Researcher: An arginine stands out in a loop of human RNA-binding protein 26 (RBM26), between an asparagine and a phenylalanine. I want to understand what an antibody Fv needs in order to recognize this surface.

The target sequence is: TKLELRKVPPELNNISKLNEHFSRFGTLVNLQVAYNGDPEGALIQFATYEEAKKAISSTEAVLNNRFIKVYWHRE

The starting Fv is: VH: QVQLQESGAGLVKPSETLSLTCGVAGGSFSGYYWSWIRQPPGKGLEWIGEIYHSGSTNYNPSLKSRVTISVDTSKSQFSLKLSSVTAADTAVYYCARDSYSYFPSWGYFDYWGQGTLVTVSS VL: DIQMTQSPSILSASVGDRVTITCRASQSISSWLAWYQQKPGKAPTLVIYDASSLESGVPSRFSGTESGTEFTLTISSLQPDDFATYYCQQYDSYPLTFGQGTKLEIK

In silico complex, binder last:
Amino acid sequence: TKLELRKVPPELNNISKLNEHFSRFGTLVNLQVAYNGDPEGALIQFATYEEAKKAISSTEAVLNNRFIKVYWHRE
Amino acid sequence: QVQLQESGAGLVKPSETLSLTCGVAGGSFSGYYWSWIRQPPGKGLEWIGEIYHSGSTNYNPSLKSRVTISVDTSKSQFSLKLSSVTAADTAVYYCARDSYSYFPSWGYFDYWGQGTLVTVSS
Amino acid sequence: DIQMTQSPSILSASVGDRVTITCRASQSISSWLAWYQQKPGKAPTLVIYDASSLESGVPSRFSGTESGTEFTLTISSLQPDDFATYYCQQYDSYPLTFGQGTKLEIK
């Protein structure tokens, strides 16, 4: 249910921006910016797997930046 | 095989707007990013900006205040307008296709137009 | 902005030589680097993408390697058709930026 973002420009890596983009795919239960000490990283957690799957499968560029990378989070 | 061709006026007066169109033939317009890149005579290349078929744009911050890129998907064309030009804007202008694919293979230009020289002179 | 610095600016070489052109990024760009060849009066053409992948139709004497933030274009045995200006370009982040170019000319 967790997605990890990488290469988010630091000026766009904030709760408001990420919530605006990702809440359209489902209910966000956790959102962390600068994840794991990486100023370009973020963690996005949806309430369900299906919501997370919709988000990672979307062809829509995150924050209008196609170089932001979206991965399934590994614990 | 994709072919790109630039068209527009080759001479523009200072303070006026440079306007170019790129026609795309021989391939799908959807699913790719389309860029304008310029090269002053005898100098290097500068990325101006890009557009997706949805109309979404990204511009070089150095030019952002003066640049508009637009798209007409029904004609497989995209265009460049650069306002308030000076002699520094004299360059060969290229349109180019970003080689779009799934991560991580995009952001480079696999097809280029032949280029068109635009001279800014009174 | 990610600055791309090429060296040398001009390289003189003879047919048959092995030549190396270097491009250095001002920060990590992973493998997101392309090399272009440009002949006078012509548009650039793609030679290498993803740092080391050869574009279709490009002769195998061209190769690309990377080490950290330094990227190298190598031509193993120079041919007359290879005398041109070469540019690197990063595509790790916006804005997309090019190196200033390396002119490869006949000695």

Modeller: Everything said here about structures and binding comes from computed predictions, not measurements. HC and LC mark the binder's heavy and light chains, each numbered sequentially rather than by an antibody scheme. The starting Fv, our current lead, has no reliable placement on the target.

Researcher: What happens with HC p.Asp98Leu/p.Ser99Gly in CDR-H3, together with LC p.Ser31Asp in CDR-L1?

Modeller: The calculation rates this mutant as poorly as the start, which remains the lead. CDR-H3 trades an acid for a hydrophobic side chain and gains a flexible glycine, while CDR-L1 gains a negative charge. Neither version settles on the target convincingly, so there are no contacts to compare.

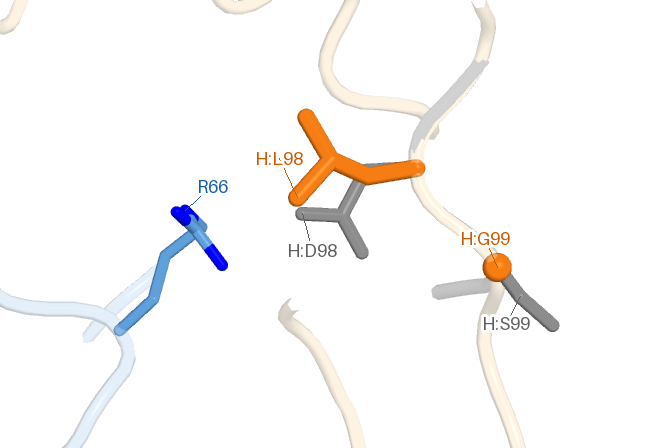
HC p.Asp98Leu/p.Ser99Gly is shown with the old binder overlaid on the new pose, old side chains in gray, new ones in orange and target Arg66 in blue. These views use one predicted model apiece and draw its polar contacts as dashes; only those that persist from model to model count as bonds in the text.

Researcher: And HC p.Asp98Leu/p.Ser99Gly/p.Phe103Ile?

Modeller: It is no more favored than the start and is set aside. Isoleucine replaces an aromatic ring in CDR-H3 with a branched aliphatic group, but the Fv's position stays too uncertain to interpret.

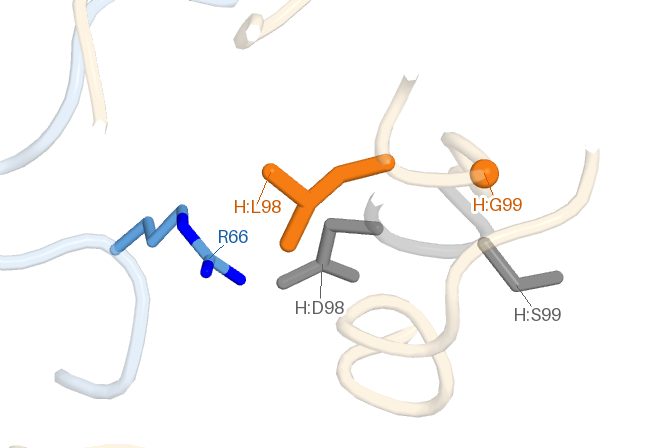
HC p.Asp98Leu/p.Ser99Gly is shown with target Arg66.

Researcher: What about HC p.Asp98Glu/p.Ser99Gly?

Modeller: Again the calculation finds mutant and start equally poor, so the lead is unchanged. Glutamate keeps the negative charge and extends its reach by a methylene, but alongside the glycine it yields no dependable binding mode.

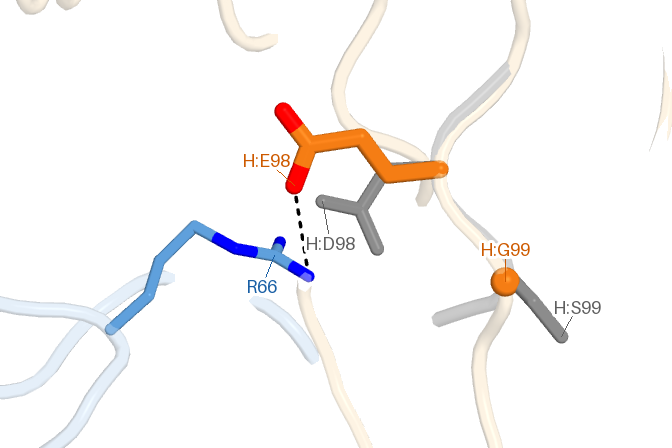
HC p.Asp98Glu/p.Ser99Gly is shown with target Arg66, the old binder overlaid on the new pose.

Researcher: How does LC p.Ser93Arg, in CDR-L3, fare?

Modeller: It is favored by the calculation and becomes the current lead. The Fv now takes up a defined position, with LC Arg93 forming a salt bridge to target Glu40. This is a lone mutation, so the credit is its own. Arginine supplies reach and positive charge that serine lacks, which plausibly helps orient the antibody. In this pose, HC Asp98 also pairs with target Arg66, the loop arginine you mention.

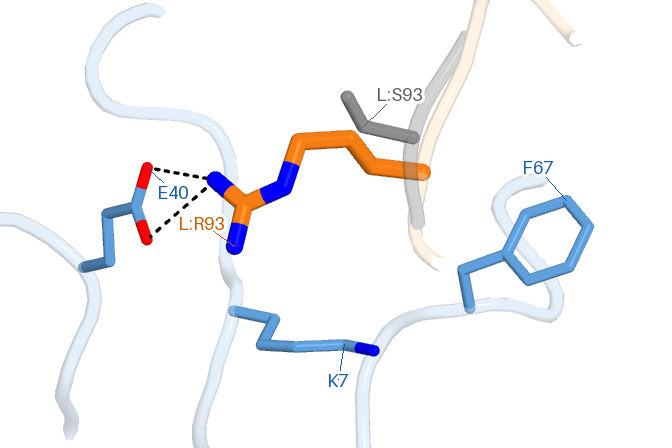
LC p.Ser93Arg is shown with target Lys7, Glu40 and Phe67.

Researcher: On that lead, what comes of HC p.Asp98His/p.Ser99Gly with LC p.Arg93Ser?

Modeller: The calculation disfavors it, so LC Arg93 stays. The mutations remove the charged partners of target Arg66 and Glu40, and the pose becomes unreliable again. HC Ser99 has no lasting contact to lose, though glycine could loosen the loop. Losing the salt bridges is a likely cause, but the individual effects cannot be separated.

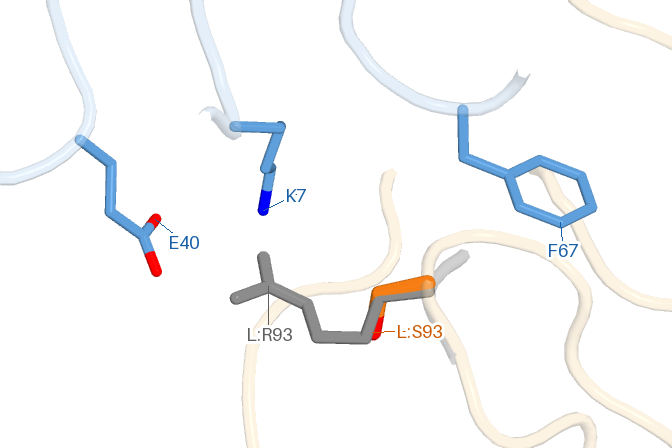
LC p.Arg93Ser is shown with target Lys7, Glu40 and Phe67.

Researcher: What about HC p.Asp98Ser/p.Phe103Tyr with LC p.Ser30Asp?

Modeller: This combination is favored, and all three mutations join the current lead. HC Ser98 hydrogen-bonds to target Arg66 in place of the aspartate's salt bridge. HC Tyr103 rests against target Tyr71, whereas the phenylalanine has no consistent partner. In CDR-L1, LC Asp30 turns an unengaged position into a salt bridge with target Lys7. Meanwhile HC Trp106 loses its hydrogen bond to the target Arg66 backbone and its packing against Arg66 and Phe67. The new aromatic contact and charge pair may outweigh those losses, but no single mutation can claim the gain.

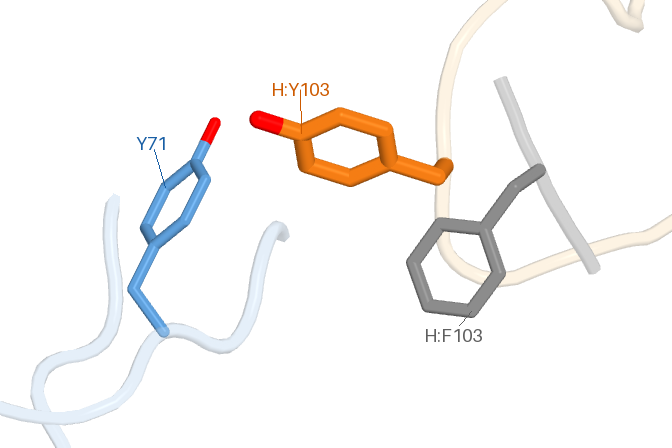
HC p.Phe103Tyr is shown with target Tyr71, the old binder overlaid on the new pose.

Researcher: How does HC p.Tyr100Phe/p.Pro104Thr/p.Trp106Thr compare?

Modeller: It comes out about level, and the lead stands. In the lead's CDR-H3, HC Tyr100 only grazes target Thr59, HC Trp106 only grazes target Arg66, and HC Pro104 is unengaged. In the mutant, HC Phe100 lies against target Thr59, Glu60, Ala61 and Arg66. HC Thr104 makes a backbone hydrogen bond to target Lys69, and HC Thr106 hydrogen-bonds to target Arg66 while touching Phe67. HC Tyr52 and Tyr102 also gain hydrogen bonds, to the target's Thr59 backbone and His21 respectively. The bridge from LC Arg93 to target Glu40 disappears, which may offset these gains.

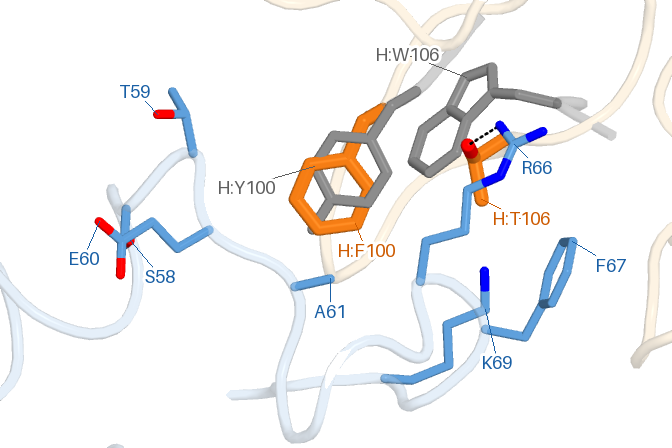
HC p.Tyr100Phe/p.Trp106Thr is shown with target Ser58, Thr59, Glu60, Ala61, Arg66, Phe67 and Lys69.

Researcher: And HC p.Tyr108Trp alone?

Modeller: The calculation has no real preference, so tyrosine is kept. Neither ring at this CDR-H3 position holds a contact with the target. Elsewhere, HC Tyr100 and Tyr102 engage target Thr59, and HC Trp106 settles against target Arg66, but these indirect shifts bring no net benefit.

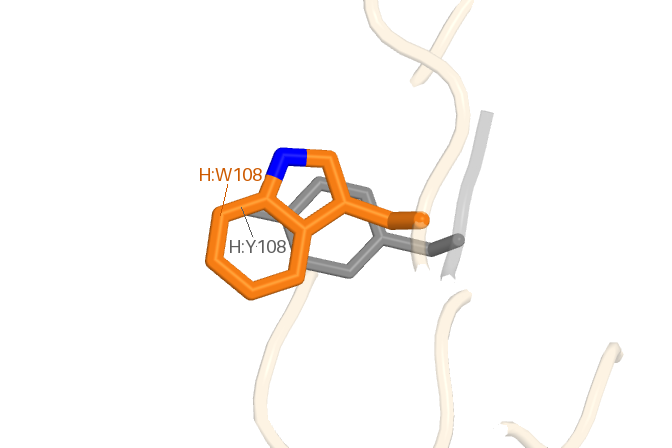
HC p.Tyr108Trp is shown, with no target residue near enough to draw.

Researcher: What does HC p.Ser54Thr/p.Ser99Pro/p.Tyr100Phe do?

Modeller: It is neither favored nor disfavored, and is not carried forward. HC position 54, in CDR-H2, is unengaged with either side chain. HC Pro99 and Phe100 lose their predecessors' faint contacts with target Arg66 and Thr59. HC Tyr103 gains a hydrogen bond to the target Glu60 backbone, and HC Pro104 and LC Trp32 meet target Lys69, while LC Asp92 stops leaning on target Lys7. Proline restricts the backbone, so it may be redistributing contacts without improving the fit.

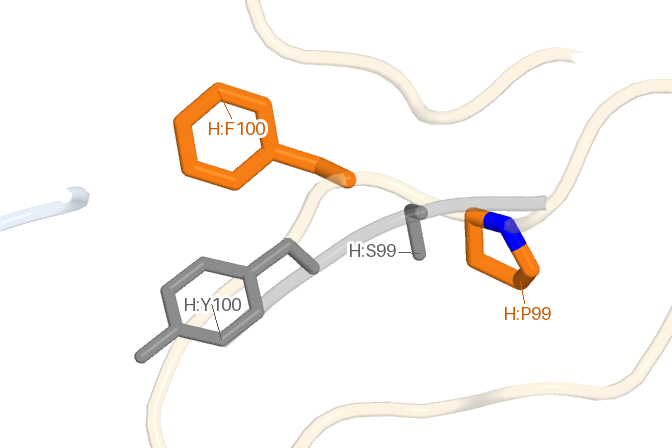
HC p.Ser99Pro/p.Tyr100Phe is shown with the old binder overlaid on the new pose and no target residue near enough to draw.

Researcher: What about HC p.Tyr100Phe/p.Trp106Thr?

Modeller: The result is roughly a tie, leaving the lead in place. Glancing contacts give way to HC Phe100 lying against target Thr59, Ala61 and Arg66, and a backbone hydrogen bond from HC Thr106 to target Arg66. HC Tyr102 reaches the target's Glu60 backbone and Val62, and HC Tyr103 bonds to the target Tyr71 backbone. The contacts do not explain why this fuller interface does no better.

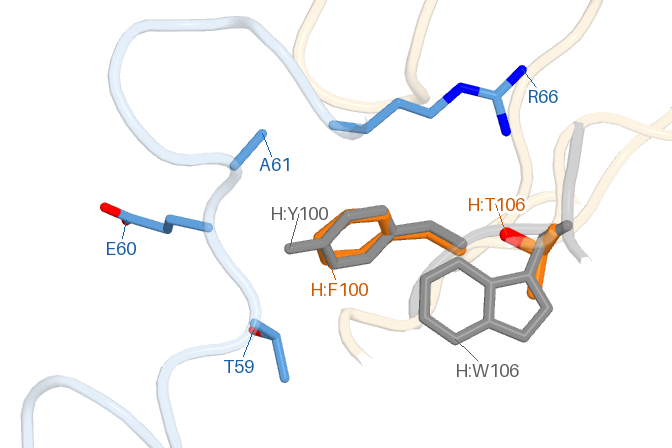
HC p.Tyr100Phe/p.Trp106Thr is shown with target Thr59, Glu60, Ala61 and Arg66.

Researcher: And HC p.Ser98Asn/p.Tyr100Phe/p.Pro104Thr?

Modeller: That mutant is disfavored by the calculation and dropped. HC Asn98 merely brushes target Arg66, where serine makes a hydrogen bond, and HC Phe100 loses the tyrosine's light touch on target Thr59. HC Thr104 again bonds through its backbone to target Lys69, HC Ser56 reaches target Asn64, and HC Tyr102 meets target Ser57 and Thr59. Since the other two mutations also appear in a neutral mutant, suspicion falls on the bulkier asparagine, although it is not tested alone.

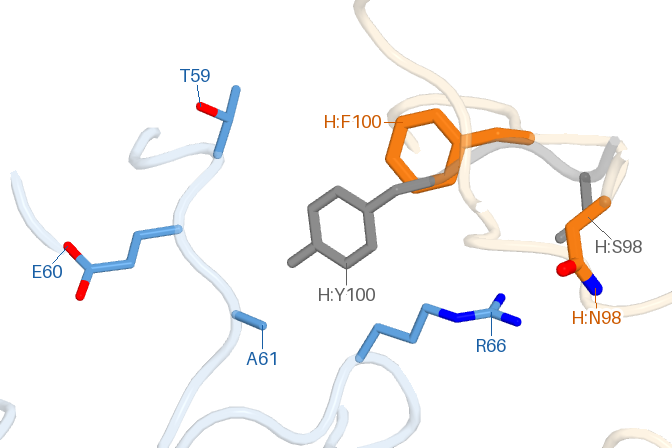
HC p.Ser98Asn/p.Tyr100Phe is shown with target Thr59, Glu60, Ala61 and Arg66.

Researcher: How does HC p.Tyr102Ser/p.Pro104Thr/p.Trp106Thr fare?

Modeller: The calculation favors it, making it the current lead. Where HC Tyr102 only skims target Thr59, HC Ser102 forms a backbone-to-backbone hydrogen bond with Val70 in a target strand. The backbones of HC Ser101 and Thr104 bond to neighboring target Lys69. HC Thr106 hydrogen-bonds to target Arg66 and nestles against both Arg66 and Phe67. HC Tyr52 also bonds to the target Thr59 backbone, and HC Tyr100 meets target Ala61.

The light chain gives up the bridges from LC Asp30 to target Lys7 and LC Arg93 to target Glu40, along with LC Asp92's packing against that lysine. Smaller side chains probably let CDR-H3 approach the strand, and replacing proline frees a backbone NH. Both threonines also occur in a neutral mutant that carries HC Phe100 and Tyr102, so the credit belongs to the combination.

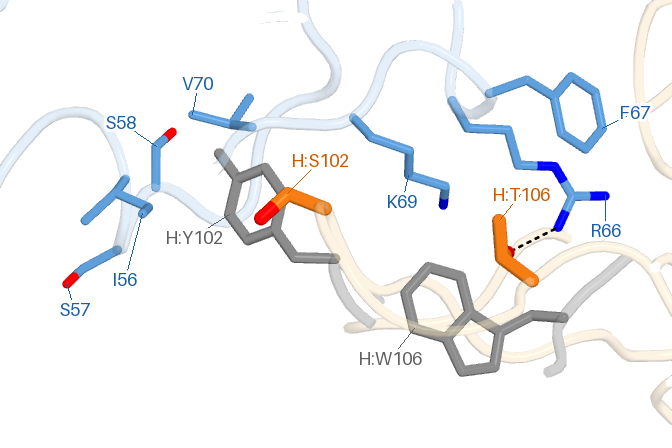
HC p.Tyr102Ser/p.Trp106Thr is shown with target Ile56, Ser57, Ser58, Arg66, Phe67, Lys69 and Val70.

Researcher: What happens with HC p.Gly31Arg/p.Tyr108Trp?

Modeller: It is disfavored, and the lead holds. In CDR-H1, HC Arg31 makes a hydrogen bond to target Thr59 that glycine lacks, while HC position 108 remains unengaged. The light-chain contacts with target Lys7 and Glu40 return. However, HC Tyr52 loses its bond to the target Thr59 backbone, and HC Tyr100 comes away from target Ala61 and Arg66. The long arginine may disturb this patch, though the tryptophan, neutral in an earlier lead, could contribute here.

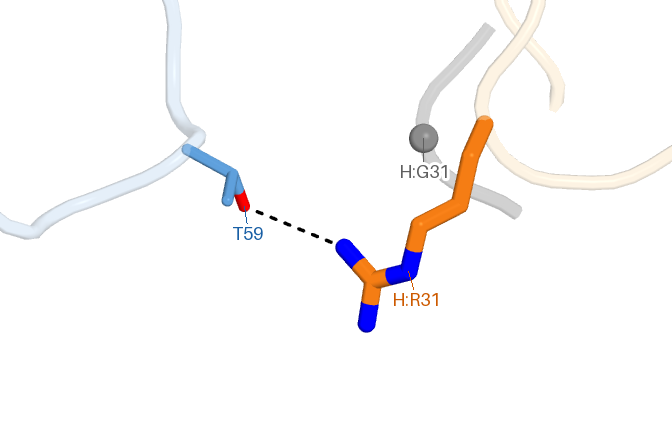
HC p.Gly31Arg is shown with target Thr59.

Researcher: And HC p.Tyr100Phe by itself?

Modeller: The calculation disfavors it, so tyrosine stays. HC Phe100 keeps the contacts with target Ala61 and Arg66 and adds Thr59 and Glu60. HC Ser102 gains a bond to the target Ile56 backbone. At target Lys7, LC Asp30 regains its bridge, while LC Asp92 exchanges a backbone hydrogen bond for packing. Only a hydroxyl is removed, so it appears to matter in this lead, yet it has no evident hydrogen-bond partner on the target. The contacts leave the reason unclear.

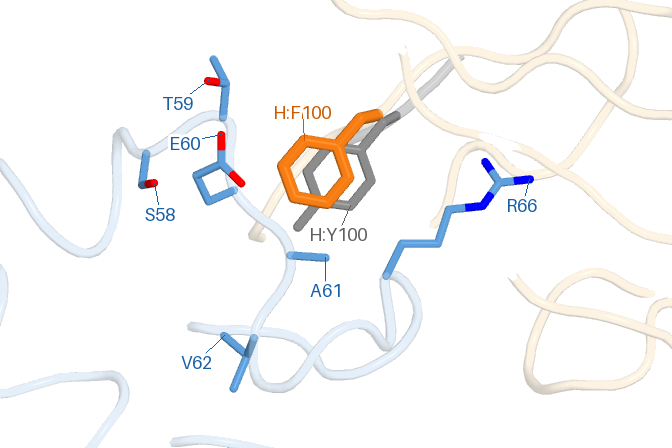
HC p.Tyr100Phe is shown with target Ser58, Thr59, Glu60, Ala61, Val62 and Arg66.

Researcher: What about HC p.Tyr100Phe/p.Ser101Tyr?

Modeller: The calculation rates it about even with the lead, and it is not adopted. HC Phe100 covers target Ala61 and Arg66 as tyrosine does. HC Tyr101 just reaches target Thr59, and the backbone bonds from HC positions 101, 102 and 104 to the target strand vanish. Around target Lys7, the LC Asp30 bridge returns, LC Asp92 again swaps its backbone bond for packing, and LC Arg93 brings a like charge close. These contacts do not readily explain a tie, but the effect of HC Phe100 seems to depend on its neighbors.

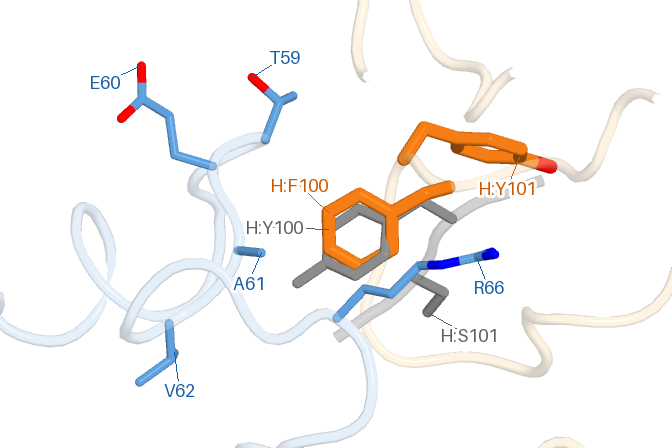
HC p.Tyr100Phe/p.Ser101Tyr is shown with target Thr59, Glu60, Ala61, Val62 and Arg66.

Researcher: Which design comes out best overall?

Modeller: The one carrying HC p.Asp98Ser/p.Tyr102Ser/p.Phe103Tyr/p.Pro104Thr/p.Trp106Thr and LC p.Ser30Asp/p.Ser93Arg. The calculation favors it over the start by a wide margin, with moderate confidence in its predicted interface.

Its sequence is: VH: QVQLQESGAGLVKPSETLSLTCGVAGGSFSGYYWSWIRQPPGKGLEWIGEIYHSGSTNYNPSLKSRVTISVDTSKSQFSLKLSSVTAADTAVYYCARSSYSSYTSTGYFDYWGQGTLVTVSS VL: DIQMTQSPSILSASVGDRVTITCRASQSIDSWLAWYQQKPGKAPTLVIYDASSLESGVPSRFSGTESGTEFTLTISSLQPDDFATYYCQQYDRYPLTFGQGTKLEIK

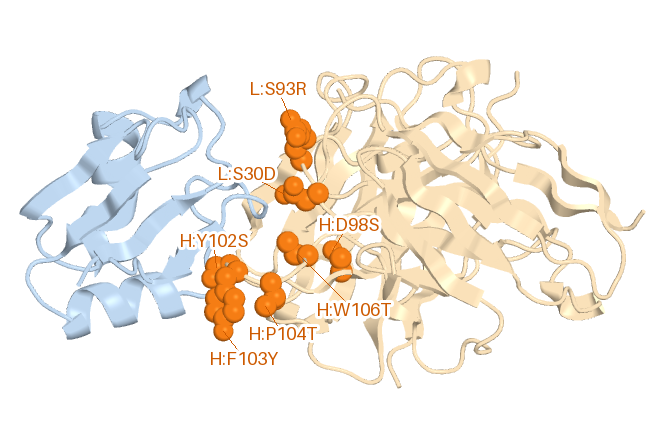
The whole final complex is shown with the target in pale blue, the binder in pale orange and side chains that differ from the start as orange spheres.

Researcher: So what does this target want from a binder?

Modeller: The predictions favor surrounding target Arg66 with complementary chemistry: an acid at HC Glu50, aromatic rings at HC Tyr33 and Tyr100, and small hydroxyl side chains at HC Ser98 and Thr106. Target Phe67 takes nonpolar contact from HC Thr106, LC Tyr94 and LC Leu96. Along the target strand, they favor small residues at HC 101, 102 and 104, whose backbones reach target Lys69 and Val70, with an aromatic HC Tyr103 against target Tyr71.

Polar groups complete the modelled interface. HC Tyr52 bonds to target Thr59, HC Thr57 and Asn58 bond to target Asn64, and acidic LC Asp92 pairs with target Lys7. LC Arg93 helps establish a pose, although neither its salt bridge nor that of LC Asp30 persists in the best design.

The predictions argue against phenylalanine alone at HC 100 in this design and, less certainly, against asparagine at HC 98 or arginine at HC 31. Enlarging HC 108 brings no gain. Extra contacts do not by themselves improve predicted binding, and the favored arrangement is a slimmer CDR-H3 that holds the arginine loop and the adjoining strand together.